Nanobody substitutions at the surface of YoeB

The target is the putative mRNA interferase YoeB from the Bacteroidota/Chlorobiota group, or possibly one domain of it.

Target sequence: MRLVRLDPDAVRDLAWWKGRHPQSVHKVVDLIDSIQHRPFDGPGNPEPLIGQLKGLWSRRIDDTHWLVYDVTADGIRVLACRYKLDEG

Starting nanobody: QVQLQESGGGLVQAGGSLRLSCAASGSVSGILNMDWDRQAPGKQRELVATIEDGGSLTYADSVKGRFTISRDNAKNTVYLQMNSLKPEDTAVYYCNASKRKIPLGTDEYWGQGTQVTVSS

Predicted starting complex, target first:
Amino acid sequence: MRLVRLDPDAVRDLAWWKGRHPQSVHKVVDLIDSIQHRPFDGPGNPEPLIGQLKGLWSRRIDDTHWLVYDVTADGIRVLACRYKLDEG
Amino acid sequence: QVQLQESGGGLVQAGGSLRLSCAASGSVSGILNMDWDRQAPGKQRELVATIEDGGSLTYADSVKGRFTISRDNAKNTVYLQMNSLKPEDTAVYYCNASKRKIPLGTDEYWGQGTQVTVSS
């Protein structure tokens, strides 16, 4: 239903995953599908981001990587899928 | 913002060995991985090996068991030890790095490449 658009950075991140960690590609695709249907609930522990990224949302890809997206009136914008949180 | 300098390429006989180096300089904090890629004439560039900031290693199937990527963090340098070289390993070898952008995104940096030629 919702249109999904990947930013150029997110496309590059996905290409990086494809050559090295193909299971992560499958996870990213599954998360995007979930976001398209339920943008604020579902797998990957959806959380709103704070600080400089306020207004954006995250879903966990693995122990150290997150997918970052924005929910707009027109759809879903994926900004990154190789993001690392600044916490230990 | 990051400069990558490759060295160690050259001409070697099949079965021989070479060690490539890639020294990173400039703003090196936030590097997520350093990779070796290669491009043979008339072919697409392909991943050879990756070392990630957490230590995880990835190798292309065609080089597993023959090539080893390693890192010296004190020198901001990665190495590619290439053993049991074959003529099909002939290519320009490129070092590249991904670096985190603040607040979001990733930048990619590439060296100029070093020629490796493996003769029969």

Residues are numbered sequentially along each chain, not by an antibody scheme, and every substitution is in the nanobody. All structures and outcomes here come from computer prediction, not from measurement.

The starting design, our first reference, meets a helical stretch of the target with N33 and D35 of CDR1, L47 of the framework, and T50, E52 and T58 of CDR2. These gather around target W16, R20 and the adjoining loop residue H21. Binder L32, N33, D53, S98 and R100 engage the target loop carrying R82, K84 and D86. Further along CDR3, K101 and T106 reach target D9 and R12, while P103 and L104 rest on a largely hydrophobic patch around target L53.

The mutant D35N/T50H scores far below the reference and cannot be placed on the target with confidence. Both original residues hold target R20, D35 by a salt bridge and T50 by a hydrogen bond and packing. Asparagine removes the charge and histidine adds bulk, either of which could unsettle the arginine.

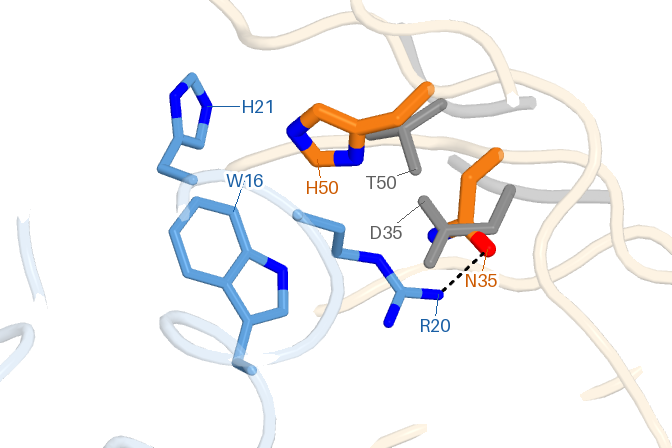
D35N and T50H near target W16, R20 and H21, with old side chains gray, new ones orange and target residues blue. Each close-up shows one of several predicted models, with close polar atoms joined by dashes; the text counts only contacts that most of the models share.

N33A/T106K comes out far behind in the prediction, with no reliable pose. In the reference, N33 lies against target W16 and hydrogen bonds to R82, a bond alanine cannot make. T106 contacts target R12 through a backbone hydrogen bond, so a lysine there may bring like charges together.

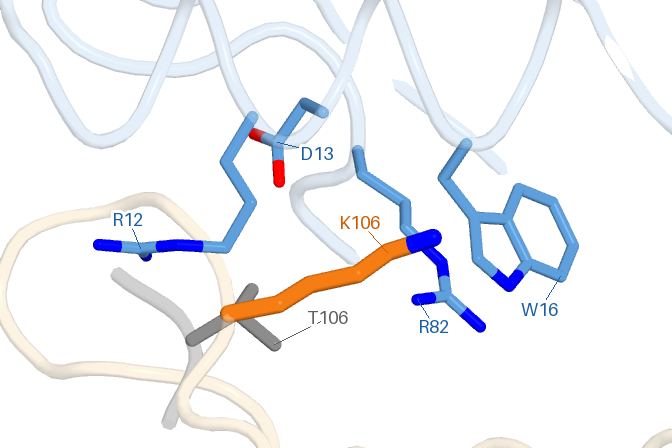
T106K, laid onto the earlier design's pose, with target R12, D13, W16 and R82.

R100S/T106S also falls far below the reference, and its position is uncertain. Serine cannot replace the salt bridge from R100 to target D86. The backbone bond at binder position 106 could in principle survive, which makes the lost charge a plausible but unisolated cause.

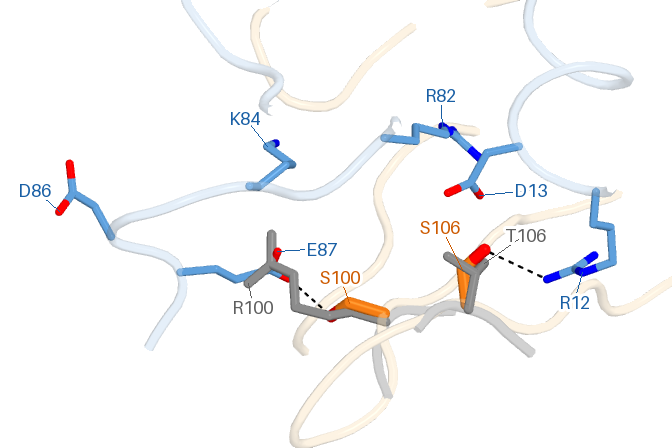
R100S and T106S beside target R12, D13, R82, K84, D86 and E87.

D35E/D53G is predicted to bind much more weakly, without settling into a dependable pose. Glutamate keeps the charge that pairs with target R20 but may reach too far. Glycine at binder position 53 gives up the salt bridge to target K84.

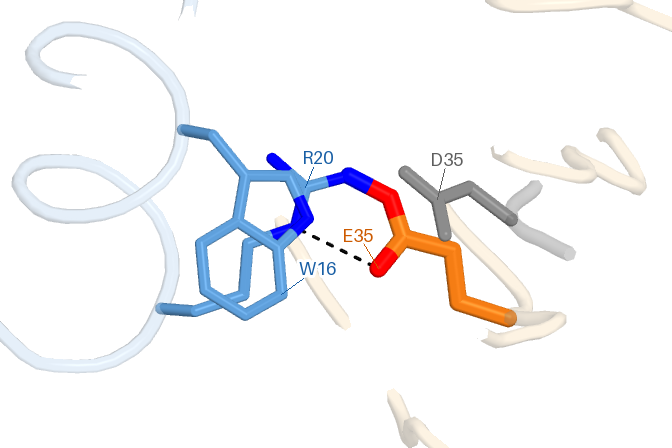
D35E with target W16 and R20.

L32T/L104I scores far below, and no trustworthy complex emerges. L32 in the reference packs against target R82 and K84, whose long aliphatic stems a threonine would probably cover less well. L104 sits among target L53, V68, L79, A80 and Y83, where isoleucine offers the same hydrophobic bulk in a different shape.

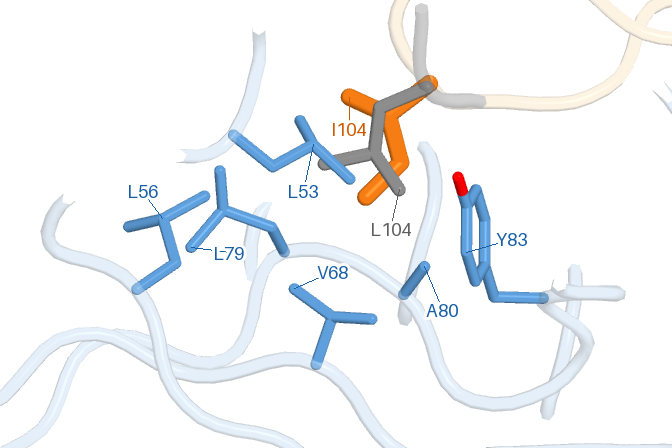
L104I among target L53, L56, V68, L79, A80 and Y83.

With P103G/G105S the prediction drops far behind and leaves the docking unresolved. Glycine removes the proline ring that rests on target Q52 and L53. G105 only grazes target D9, but both substitutions change which backbone shapes are easy to adopt, so the CDR3 tip may be disturbed.

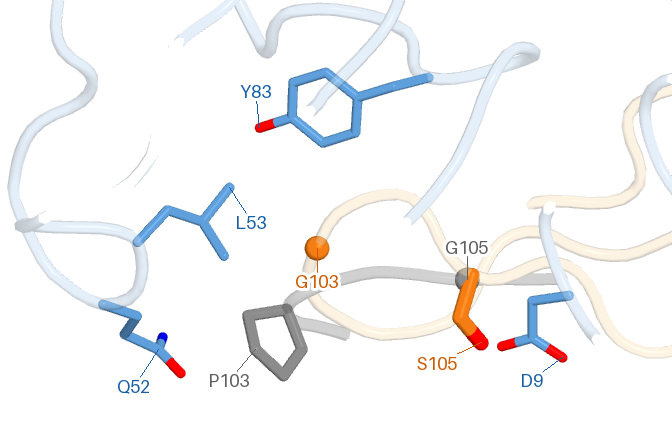
P103G and G105S, laid onto the earlier design's pose, near target D9, Q52, L53 and Y83.

S98D/L104I scores above the reference. The hydrogen bond from S98 to target R82 becomes a salt bridge, and D98 also hydrogen bonds to target W16. I104 loses target L79 but keeps the rest of the patch. The new charge pair is a likely source of the gain, though it is not tested alone. Isoleucine is evidently acceptable here, casting suspicion on L32T in the earlier pairing. Both substitutions enter the reference.

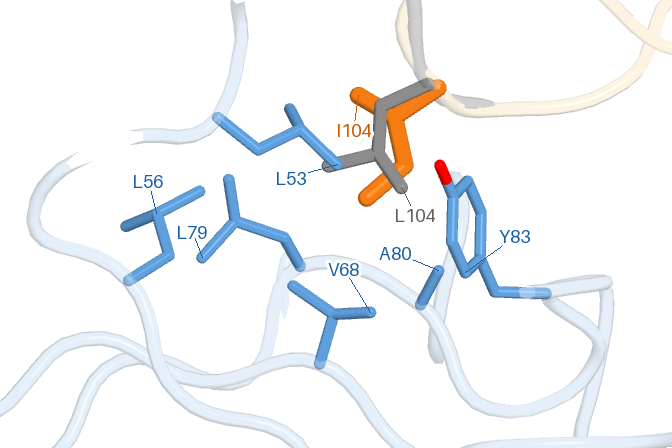
L104I in the patch formed by target L53, L56, V68, L79, A80 and Y83.

N33T/G105Y comes out far behind this new reference, with no credible placement. Threonine is shorter than asparagine and may fail to span target W16 and R82. Tyrosine puts a large ring at a CDR3 position that had no side chain.

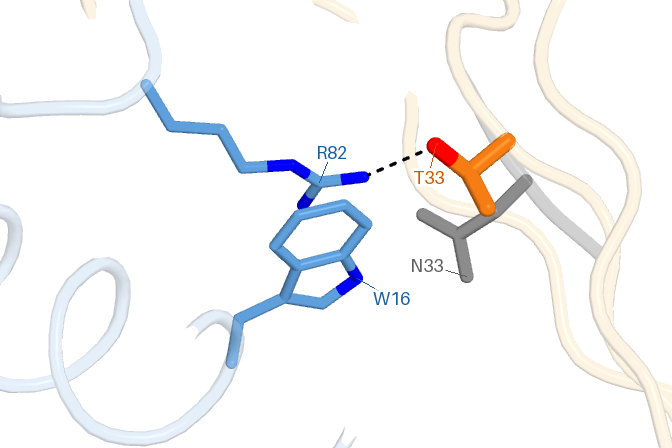
N33T with target W16 and R82.

S56D/K101R comes out ahead in the prediction. Binder position 56 in CDR2 only brushes target H21, before and after. R101 keeps the salt bridge to target D9 while approaching the like charge of target R12. These contacts do not explain the gain. Both substitutions are carried forward. In this reference R100 also hydrogen bonds to the backbone of target K84, and the hydrogen bond to target W16 comes from N33 rather than D98.

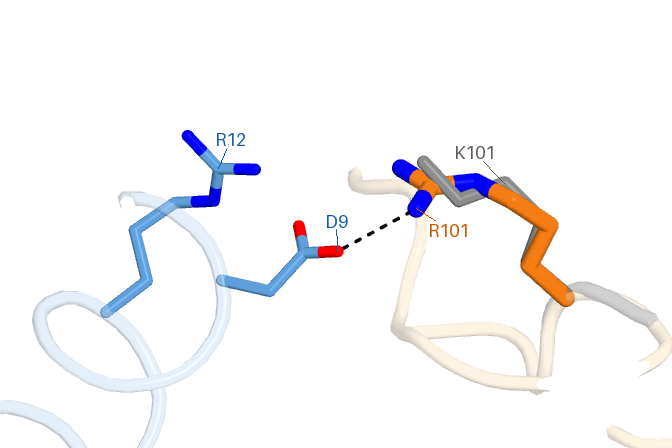
K101R next to target D9 and R12.

L32E/P103H scores far below the reference and yields no convincing pose. Glutamate might seem suited to target R82 and K84, but it sacrifices the leucine's nonpolar packing. Histidine replaces the compact, rigid proline against target Q52 and L53. Either could be responsible.

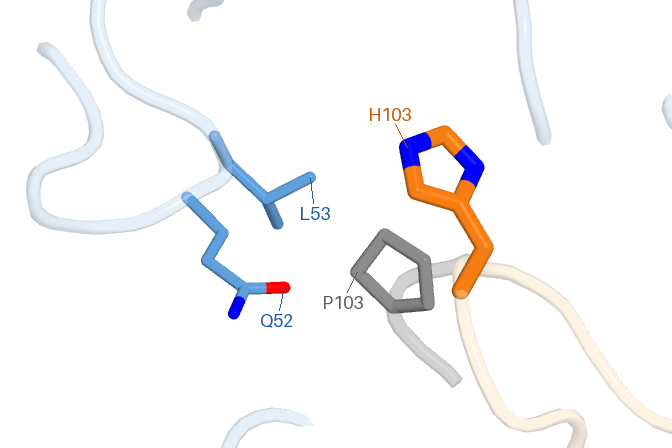
P103H beside target Q52 and L53.

For D98L/R100Y, predicted binding is much weaker and the orientation is in doubt. The pair removes the charges that meet target R82 and D86, and replaces the arginine that bonds to the K84 backbone. Leucine and tyrosine probably compensate poorly along this charged loop.

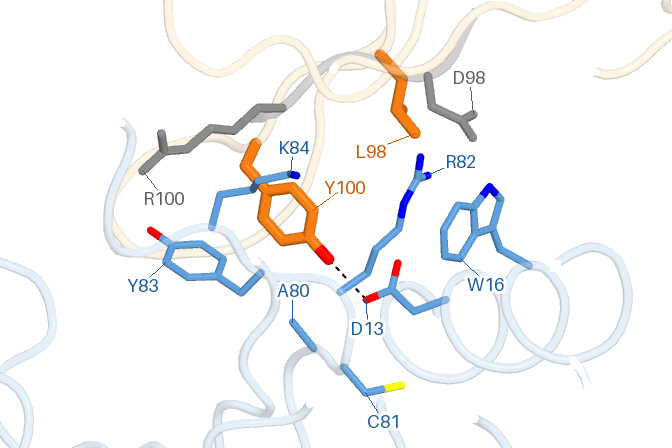
D98L and R100Y with target D13, W16, A80, C81, R82, Y83 and K84.

T58S/D98N scores below the reference, though less severely. S58 still packs on target R20. N98 makes only glancing contact with target W16 and R82, so the salt bridge is gone, and R100 loses its bond to the K84 backbone. As asparagine is close to aspartate in size, this suggests that the charge matters, although T58S may contribute.

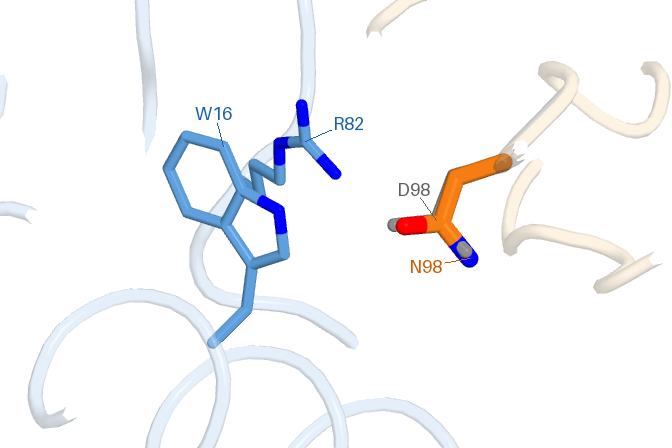
D98N near target W16 and R82.

L32W/G105R lands far behind, and the prediction finds no firm site for it. Tryptophan may be too large for the leucine's place against target R82 and K84. Arginine could pair with nearby target D9, but it again fills a position that may need glycine's small size or flexibility.

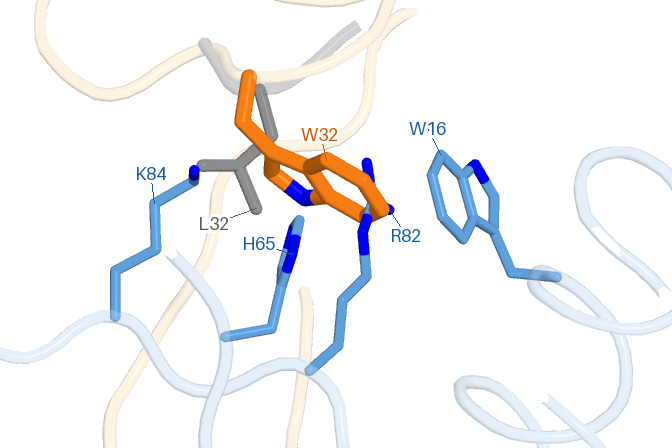
L32W, laid onto the earlier design's pose, with target W16, H65, R82 and K84.

N33D/R101Y is predicted to bind far more weakly, with an unreliable pose. N33 in the reference hydrogen bonds to target W16 and R82. Aspartate cannot donate a side-chain hydrogen bond and adds charge close to binder D35 and D98. Tyrosine gives up the salt bridge from R101 to target D9.

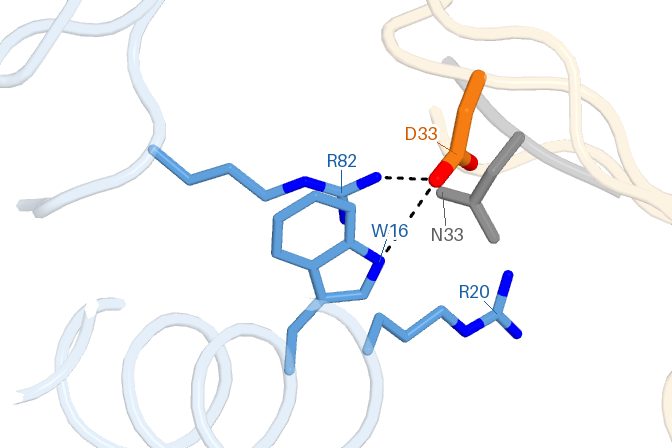
N33D with target W16, R20 and R82.

T58W/R100F scores far below the reference, although it keeps a pose. W58 still lies against target R20. F100 packs on target Y83, and P103 gains a backbone hydrogen bond to that tyrosine, but the links from position 100 to target D86 and K84 disappear. The new contacts apparently do not repay that loss, or the bulk of W58 carries its own cost.

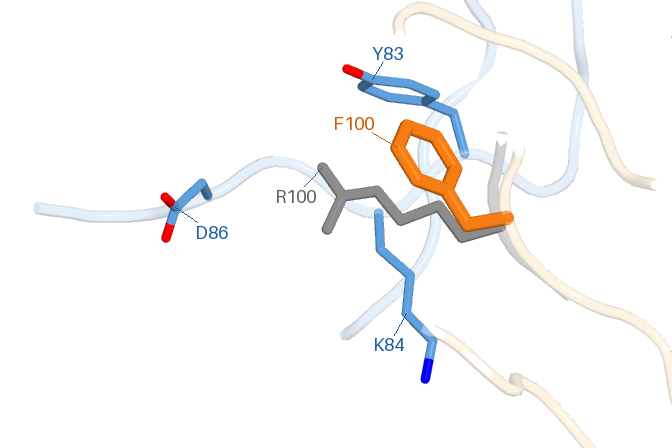
R100F beside target Y83, K84 and D86.

T50E/E52L comes out far behind. E50 forms a salt bridge with target R20 and a hydrogen bond to W16. However, L52 loses the glutamate's hydrogen bond and packing with target H21, and hardly reaches W16. Binder N33 also stops packing on W16, and T58 on R20. A new salt bridge seems a poor trade when the surrounding contacts loosen.

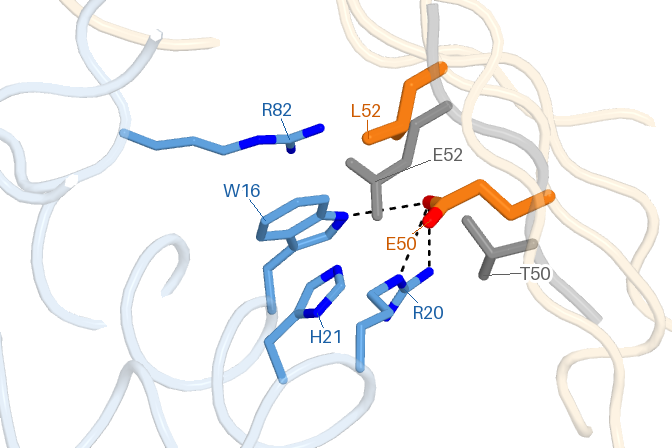
T50E and E52L among target W16, R20, H21 and R82.

The best design overall carries S56D, S98D, K101R and L104I. It scores far above the start, with a moderately confident predicted interface.

Final nanobody: QVQLQESGGGLVQAGGSLRLSCAASGSVSGILNMDWDRQAPGKQRELVATIEDGGDLTYADSVKGRFTISRDNAKNTVYLQMNSLKPEDTAVYYCNADKRRIPIGTDEYWGQGTQVTVSS

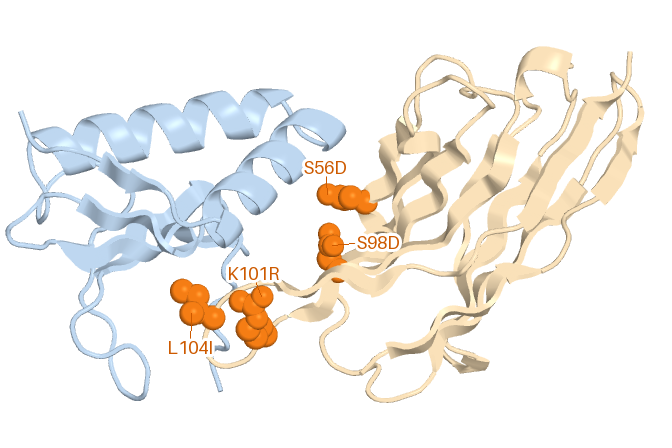
The whole final complex, with the target pale blue, the binder pale orange and side chains that differ from the start as orange spheres.

Since every mutant combines two substitutions, preferences at single positions remain inferences. The predictions favor a binder that answers this target's charges one by one: aspartate at 35 for target R20, aspartate at 98 for R82, and arginines at 100 and 101 for D86 and D9. Around target W16, R20 and H21 they favor keeping the polar set of N33, T50, E52 and T58, backed by L47. Nonpolar packing comes from binder L32 against target R82 and K84, and from P103 and an aliphatic isoleucine or leucine at 104 on the patch around target L53. The predictions argue against neutralizing the salt bridges, exchanging them for aromatic contacts, replacing L32 or P103, or adding a side chain at G105.